The target is a YetF C-terminal domain-containing protein from Lactobacillaceae, possibly just one domain of it.

Target sequence: MKNTFKSILKNRKQRRSFPLISDGQINQDVLELIHKDESWLTQEVKQAGYNNVSDIFLGEYISGQLRLTGYSNHQKGSK

Starting minibinder: SPDSPPVQFVLEELEIIGAKIDDNPHNPEIVREQVENFKILKETIEKLPGITDDDREFYLILTQLLINIAEKLL

Backbone model:
Amino acid sequence: MKNTFKSILKNRKQRRSFPLISDGQINQDVLELIHKDESWLTQEVKQAGYNNVSDIFLGEYISGQLRLTGYSNHQKGSK
Amino acid sequence: SPDSPPVQFVLEELEIIGAKIDDNPHNPEIVREQVENFKILKETIEKLPGITDDDREFYLILTQLLINIAEKLL
Repeated sequence: MKNTFKSILKNRKQRRSFPLISDGQINQDVLELIHKDESWLTQEVKQAGYNNVSDIFLGEYISGQLRLTGYSNHQKGSK
Repeated sequence: SPDSPPVQFVLEELEIIGAKIDDNPHNPEIVREQVENFKILKETIEKLPGITDDDREFYLILTQLLINIAEKLL
């Protein structure tokens, strides 16, 4: 892996966040690092108006908050 | 703030440690040494004055993430 640590630190300078969800999938290592479990994450996703994690293109953890970006056709559709 | 002197110190140390691993990813002696440096830095961040709680949490998580990644090289 070339420049792995440099790339991680560059991303930190730009986003200030950790990806919990990428392309509809949970990043288990990040979830463990923030001391949360899948039950918490599923609840946060549903409270934000999504049906499930697979609807999320990018889920970012920032200082105890979760910022969710859905796919363009999968915006908050739960009711 | 990202520009406060304590934050600048942490960032510079992370960059130095990370660069040594990036330059030597298959040298286990170097990787082990830099993992130890990350762990020392993490202890320093835990008690570092002059940073916000948000910055402390962010850099503790980031440093542990880097430790986990470096340990996979061993």

All structures and binding changes here are computational predictions, not measurements.

## Mutant 1

Can I to A at position 61 of the binder, with Q to F at position 64, be regarded as beneficial for engaging the target?

Result: No, the pair is predicted to be highly detrimental. In the starting design, our first template, both residues sit in helix 3: I61 rests against target F18 and L33, and Q64 against L33. The mutant cannot be placed reliably on the target. Alanine may leave a hydrophobic gap, or phenylalanine may crowd the site.

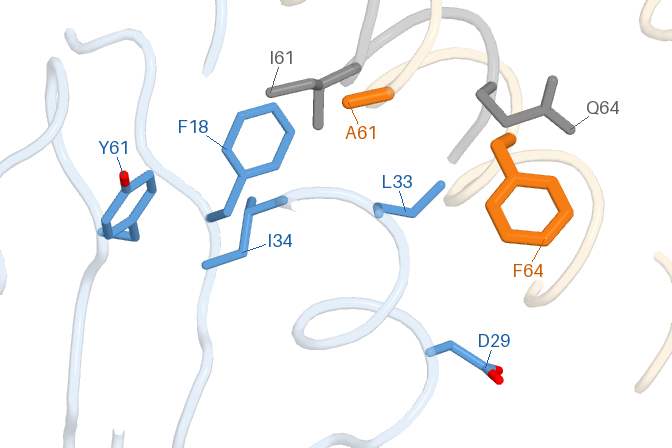
I to A at 61 and Q to F at 64 near target F18 and L33, with old side chains gray, new ones orange and target residues blue. These views use one predicted model apiece and draw its polar contacts as dashes; the text follows the consensus of the predictions, so the two can differ.

## Mutant 2

Does binding get worse or better with E to S at position 57 and L to I at position 62?

Result: Much worse, most likely. Binder E57 hydrogen bonds to target Y61, while the shorter serine finds no lasting partner. Isoleucine at 62 keeps leucine's contacts with target R12 and F18 and adds L9. The lost bond or the altered branching could be responsible.

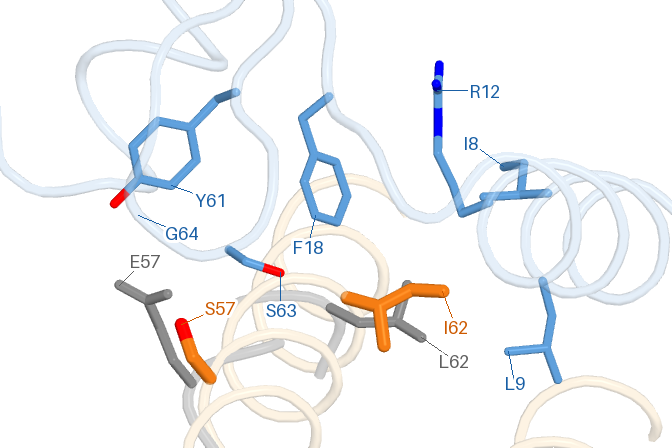
E to S at 57 and L to I at 62, with target R12, F18 and Y61.

## Mutant 3

Were the binder to carry D to S at position 55 and L to I at position 65, how would it fare?

Result: Likely worse than the template. The salt bridge from binder D55 to target R16 becomes a hydrogen bond, while position 65 still meets target F18 and L33. Weaker charge pairing or a poorer fit for isoleucine might explain the drop.

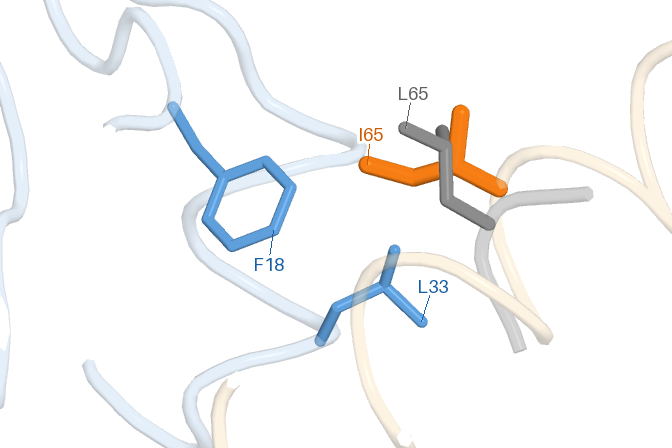
L to I at 65, with target F18 and L33.

## Mutant 4

Can F to L at position 38, with I to E at position 61, be considered beneficial?

Result: No, the prediction is strongly unfavorable, with no dependable bound structure. Binder F38, in helix 2, normally touches target F5. Leucine shrinks that side chain, and glutamate brings a charge to the hydrophobic patch at target F18 and L33, where burying it would probably be costly.

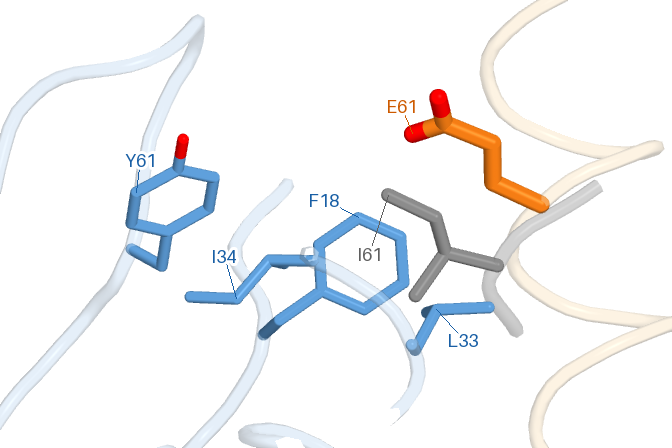
I to E at 61, with target F18, L33, I34 and Y61.

## Mutant 5

Is binding worse or better with I to T at position 69?

Result: Better, most likely, and this mutant becomes the template. Both side chains lie against target F5 from helix 3, so the contacts do not explain the gain. A smaller, partly polar residue may simply sit more comfortably here.

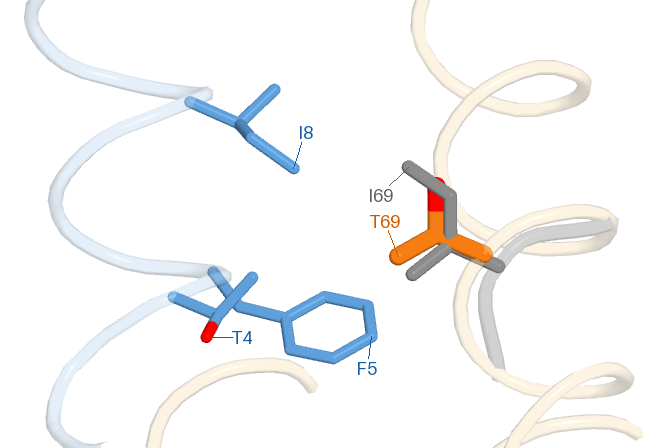
I to T at 69, with target T4, F5 and I8.

## Mutant 6

How would a binder with L to V at position 66 fare?

Result: Likely on par with the template, which stays unchanged. Binder L66 reaches target F5, I8 and L9, whereas valine reaches only F5. Binder F58 also picks up target K13. This position seems to tolerate a somewhat smaller hydrophobic residue.

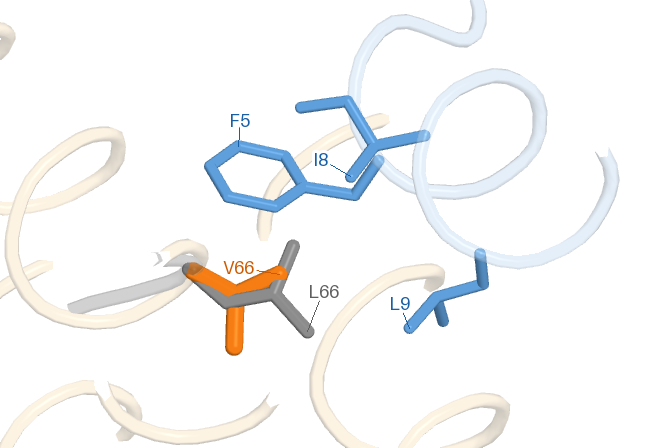
L to V at 66, with target F5, I8 and L9.

## Mutant 7

Are D to L at position 22 and L to V at position 73 beneficial together?

Result: Yes, they are predicted to help, and both join the template. Binder D22, in helix 1, hydrogen bonds to the backbone of target T4, F5 and K6. Leucine trades those bonds for packing against target K2, F5 and K6. Position 73 goes from grazing target F5 to contacting M1, and binder D55 switches its salt bridge from target R16 to R15. Better nonpolar coverage of the target's N-terminus may help, though neither mutation can claim sole credit.

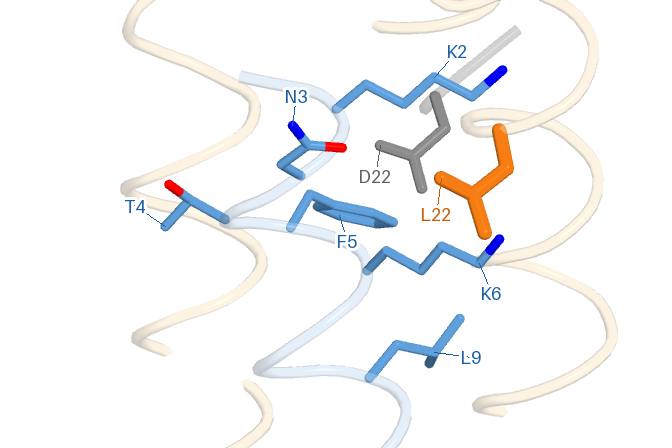
D to L at 22, with target K2, T4, F5 and K6.

## Mutant 8

Does I to T at position 61 make binding worse or better?

Result: Much worse, most likely. Binder I61 fits against target F18, L33 and Y61, and with threonine no convincing complex emerges. Along with the alanine and glutamate mutants, this single mutation suggests that the patch needs a substantial hydrophobic side chain.

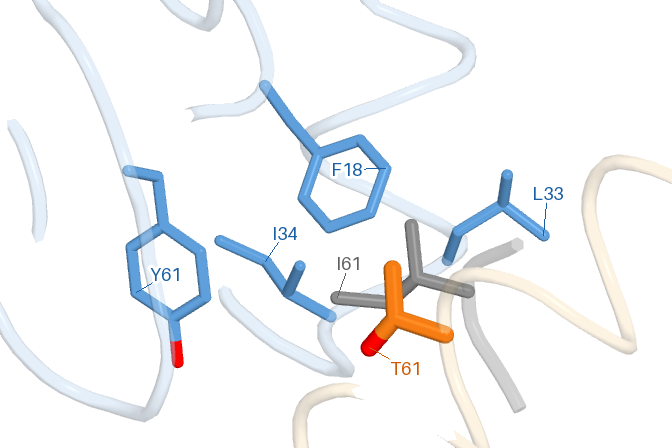
I to T at 61, with target F18, L33 and Y61.

## Mutant 9

Were the binder to carry F to M at position 38 and A to R at position 70, how would it compare?

Result: Likely far worse than the template. Binder F38 and A70 both touch target F5, and the mutant's placement becomes uncertain. Methionine removes an aromatic ring, while arginine adds bulk and charge where only a methyl group stood. Either could disturb the fit.

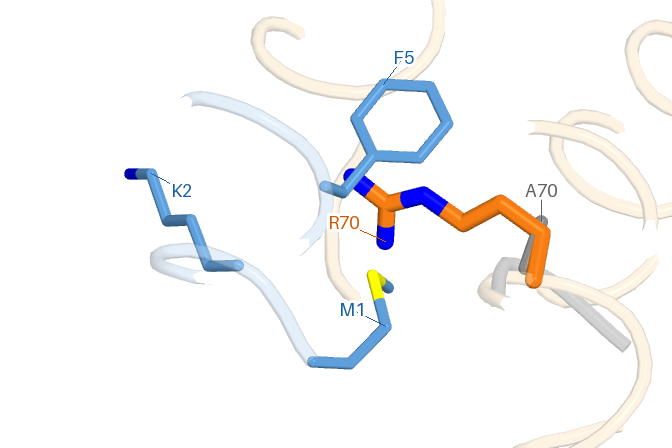
A to R at 70, laid onto the template's pose, with target M1, K2 and F5.

## Mutant 10

Can L to Q at position 11, with D to Q at position 55, be regarded as beneficial?

Result: Yes, the pair is predicted to be beneficial and is carried forward. Binder L11, in helix 1, only leans on target R12. Glutamine keeps that contact and adds hydrogen bonds, including one to the arginine's backbone. Position 55 gives up its salt bridge to target R15, while binder L62 and L65 gain contacts with target I8 and L33, respectively. The new bonds plausibly outweigh the lost bridge.

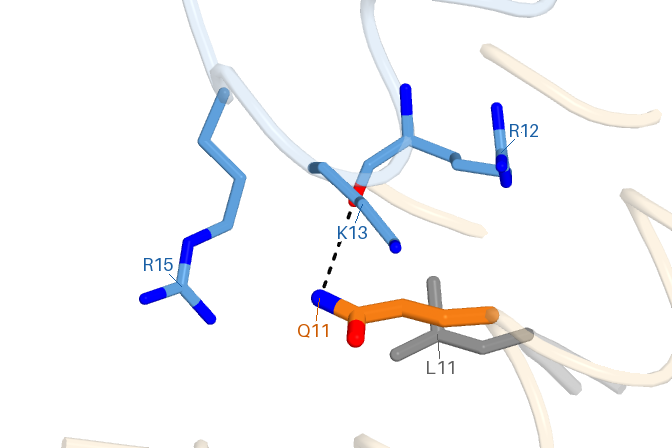
L to Q at 11, with target R12, K13 and R15.

## Mutant 11

Does binding get worse or better with Q to P at position 11 and A to L at position 70?

Result: Much worse, most likely. Proline loses the hydrogen bonds to target R12 and may distort helix 1. Binder Y59 lets go of that arginine too. Leucine at 70 makes fuller contact with target F5 than alanine does, but more contact need not mean a better fit.

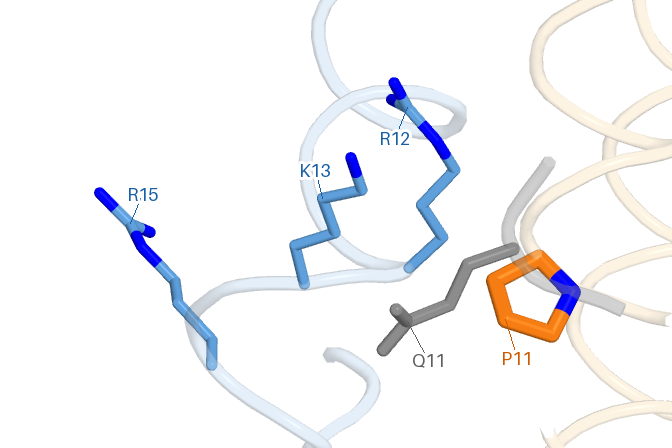
Q to P at 11, with target R12, K13 and R15.

## Mutant 12

How would the binder fare with A to K at position 70?

Result: Likely far worse than the template, with no trustworthy binding arrangement. Binder A70 only brushes target F5. Arginine, leucine and now lysine on its own all accompany large predicted losses, suggesting there is little room here.

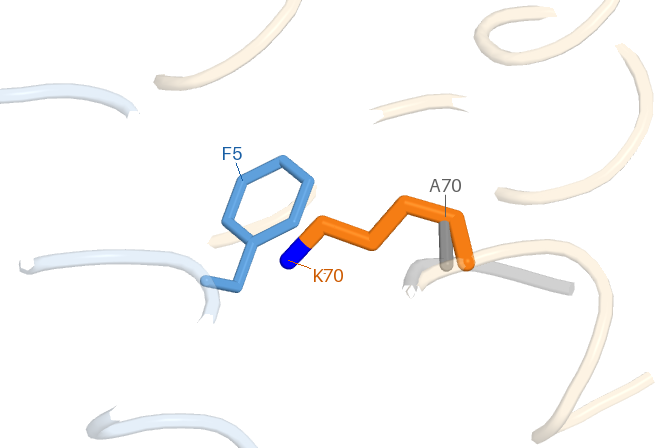
A to K at 70, laid onto the template's pose, with target F5.

## Mutant 13

Are D to Q at position 3 and V to L at position 73 beneficial?

Result: No, they are predicted to be detrimental. Binder D3, in a loop, forms a salt bridge with target R15, which neutral glutamine cannot keep. Either residue at 73 only skims target M1, and binder L22 loses target K2. The missing bridge is a plausible cause, although it is not tested alone.

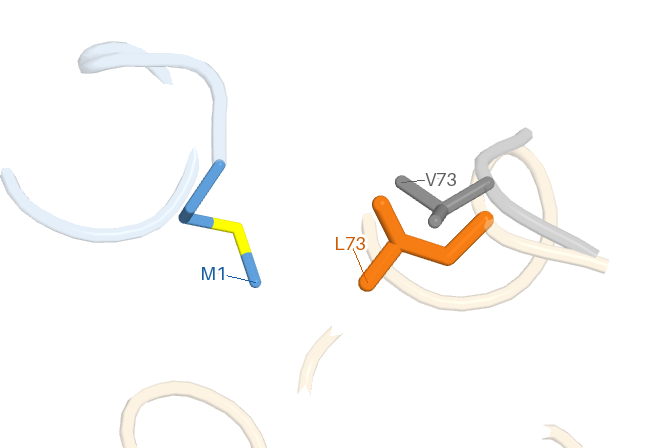
V to L at 73, with target M1.

## Mutant 14

Is binding worse or better with Q to L at position 11?

Result: Worse, most likely. Restoring leucine preserves contact with target R12 but removes the hydrogen bonds, and a new bond from binder Y59 to target R15 does not make up for it. This reversal supports a real contribution from glutamine in mutant 10.

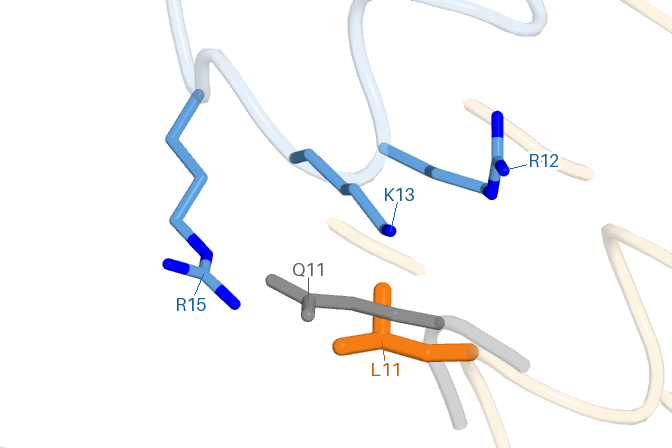
Q to L at 11, with target R12, K13 and R15.

## Mutant 15

Were the binder to carry F to V at position 58, how would it do?

Result: Likely far worse than the template. From helix 3, binder F58 spans target N11, R15, F18 and I62. Valine reaches only target R16 and F18, and is probably too small to cover the same surface.

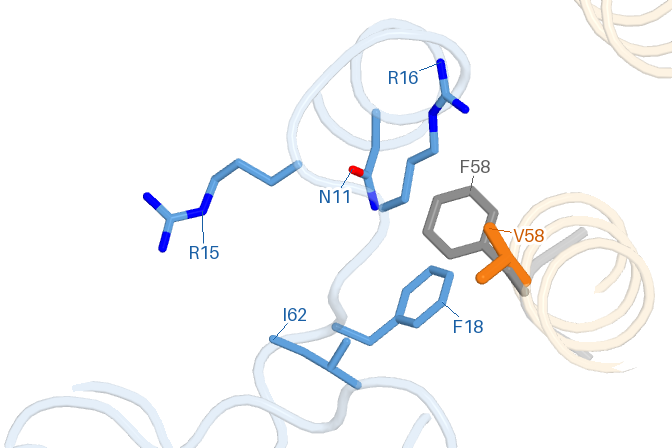
F to V at 58, with target N11, R15, R16, F18 and I62.

## Mutant 16

Can L to I at position 62 and L to Y at position 66 be considered beneficial?

Result: No, a large loss is predicted, and the complex becomes ill-defined. Binder L62 nestles among target I8, N11, R12 and F18, and binder L66 against target F5, I8 and L9. Tyrosine may be too bulky, but isoleucine at 62 also features in mutant 2, so both remain suspects.

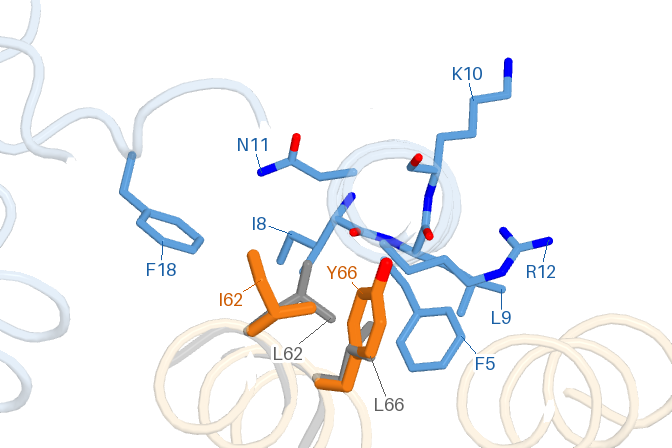
L to I at 62 and L to Y at 66, laid onto the template's pose, with target F5, I8, L9, R12 and F18.

## Mutant 17

Does F to L at position 58 leave binding worse or better?

Result: Much worse, most likely, with no reliable placement on the target. Leucine is larger than valine, yet it cannot stand in for binder F58 either. The site between target R15 and F18 seems to favor a broad, flat ring over hydrophobicity alone.

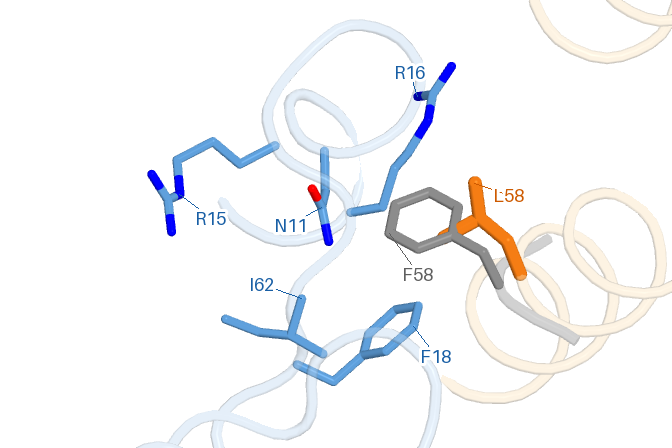
F to L at 58, with target N11, R15, F18 and I62.

## Mutant 18

How would a binder with Y to L at position 59 fare?

Result: Likely far worse than the template. Binder Y59 lies against target R12 and R15 and hydrogen bonds to the R12 backbone. Leucine, lacking both ring and hydroxyl, holds no consistent contact. Binder Q11 also loses a hydrogen bond to target R12 and binder L14 loses touch with it, suggesting that tyrosine helps organize this region.

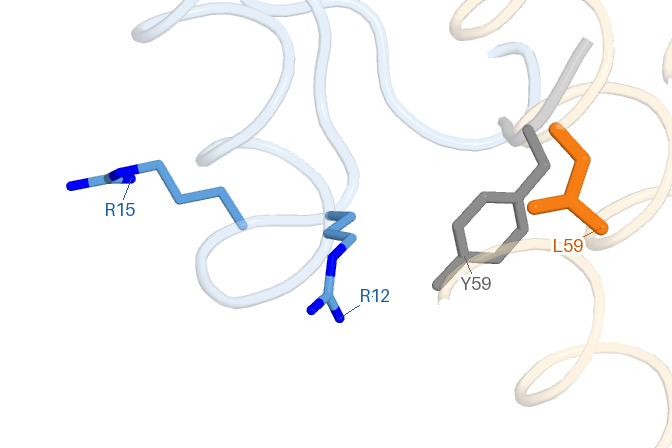
Y to L at 59, with target R12 and R15.

## What the target wants

The best design is mutant 10, predicted to bind far better than the start. It carries L to Q at 11, D to L at 22, D to Q at 55, I to T at 69 and L to V at 73.

Final sequence: SPDSPPVQFVQEELEIIGAKILDNPHNPEIVREQVENFKILKETIEKLPGITDDQREFYLILTQLLINTAEKVL

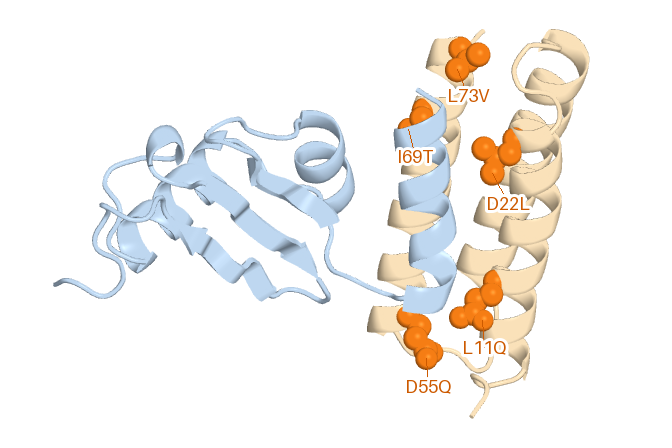
The final complex, with the target pale blue, the binder pale orange and side chains that differ from the start as orange spheres.

The predictions favor a hydrophobic face on binder helix 3, with aromatic F58 and aliphatic I61, L62 and L65 around target F18. Around target F5, they favor small residues at binder positions 69 and 70 and accept leucine or valine at 66. Binder F38 and L22 also cover this site, though neither is tested alone.

Target R12 appears to want hydrogen bonding as well as packing, supplied by binder Q11 and Y59. Binder D3 and E57, paired with target R15 and Y61, look worth keeping on weaker evidence.

The predictions discourage replacing the rings at 58 and 59 with aliphatic side chains, making 61 small or polar, and enlarging 70. Proline at 11, isoleucine at 62 and tyrosine at 66 also warrant caution, although each appears only alongside another mutation.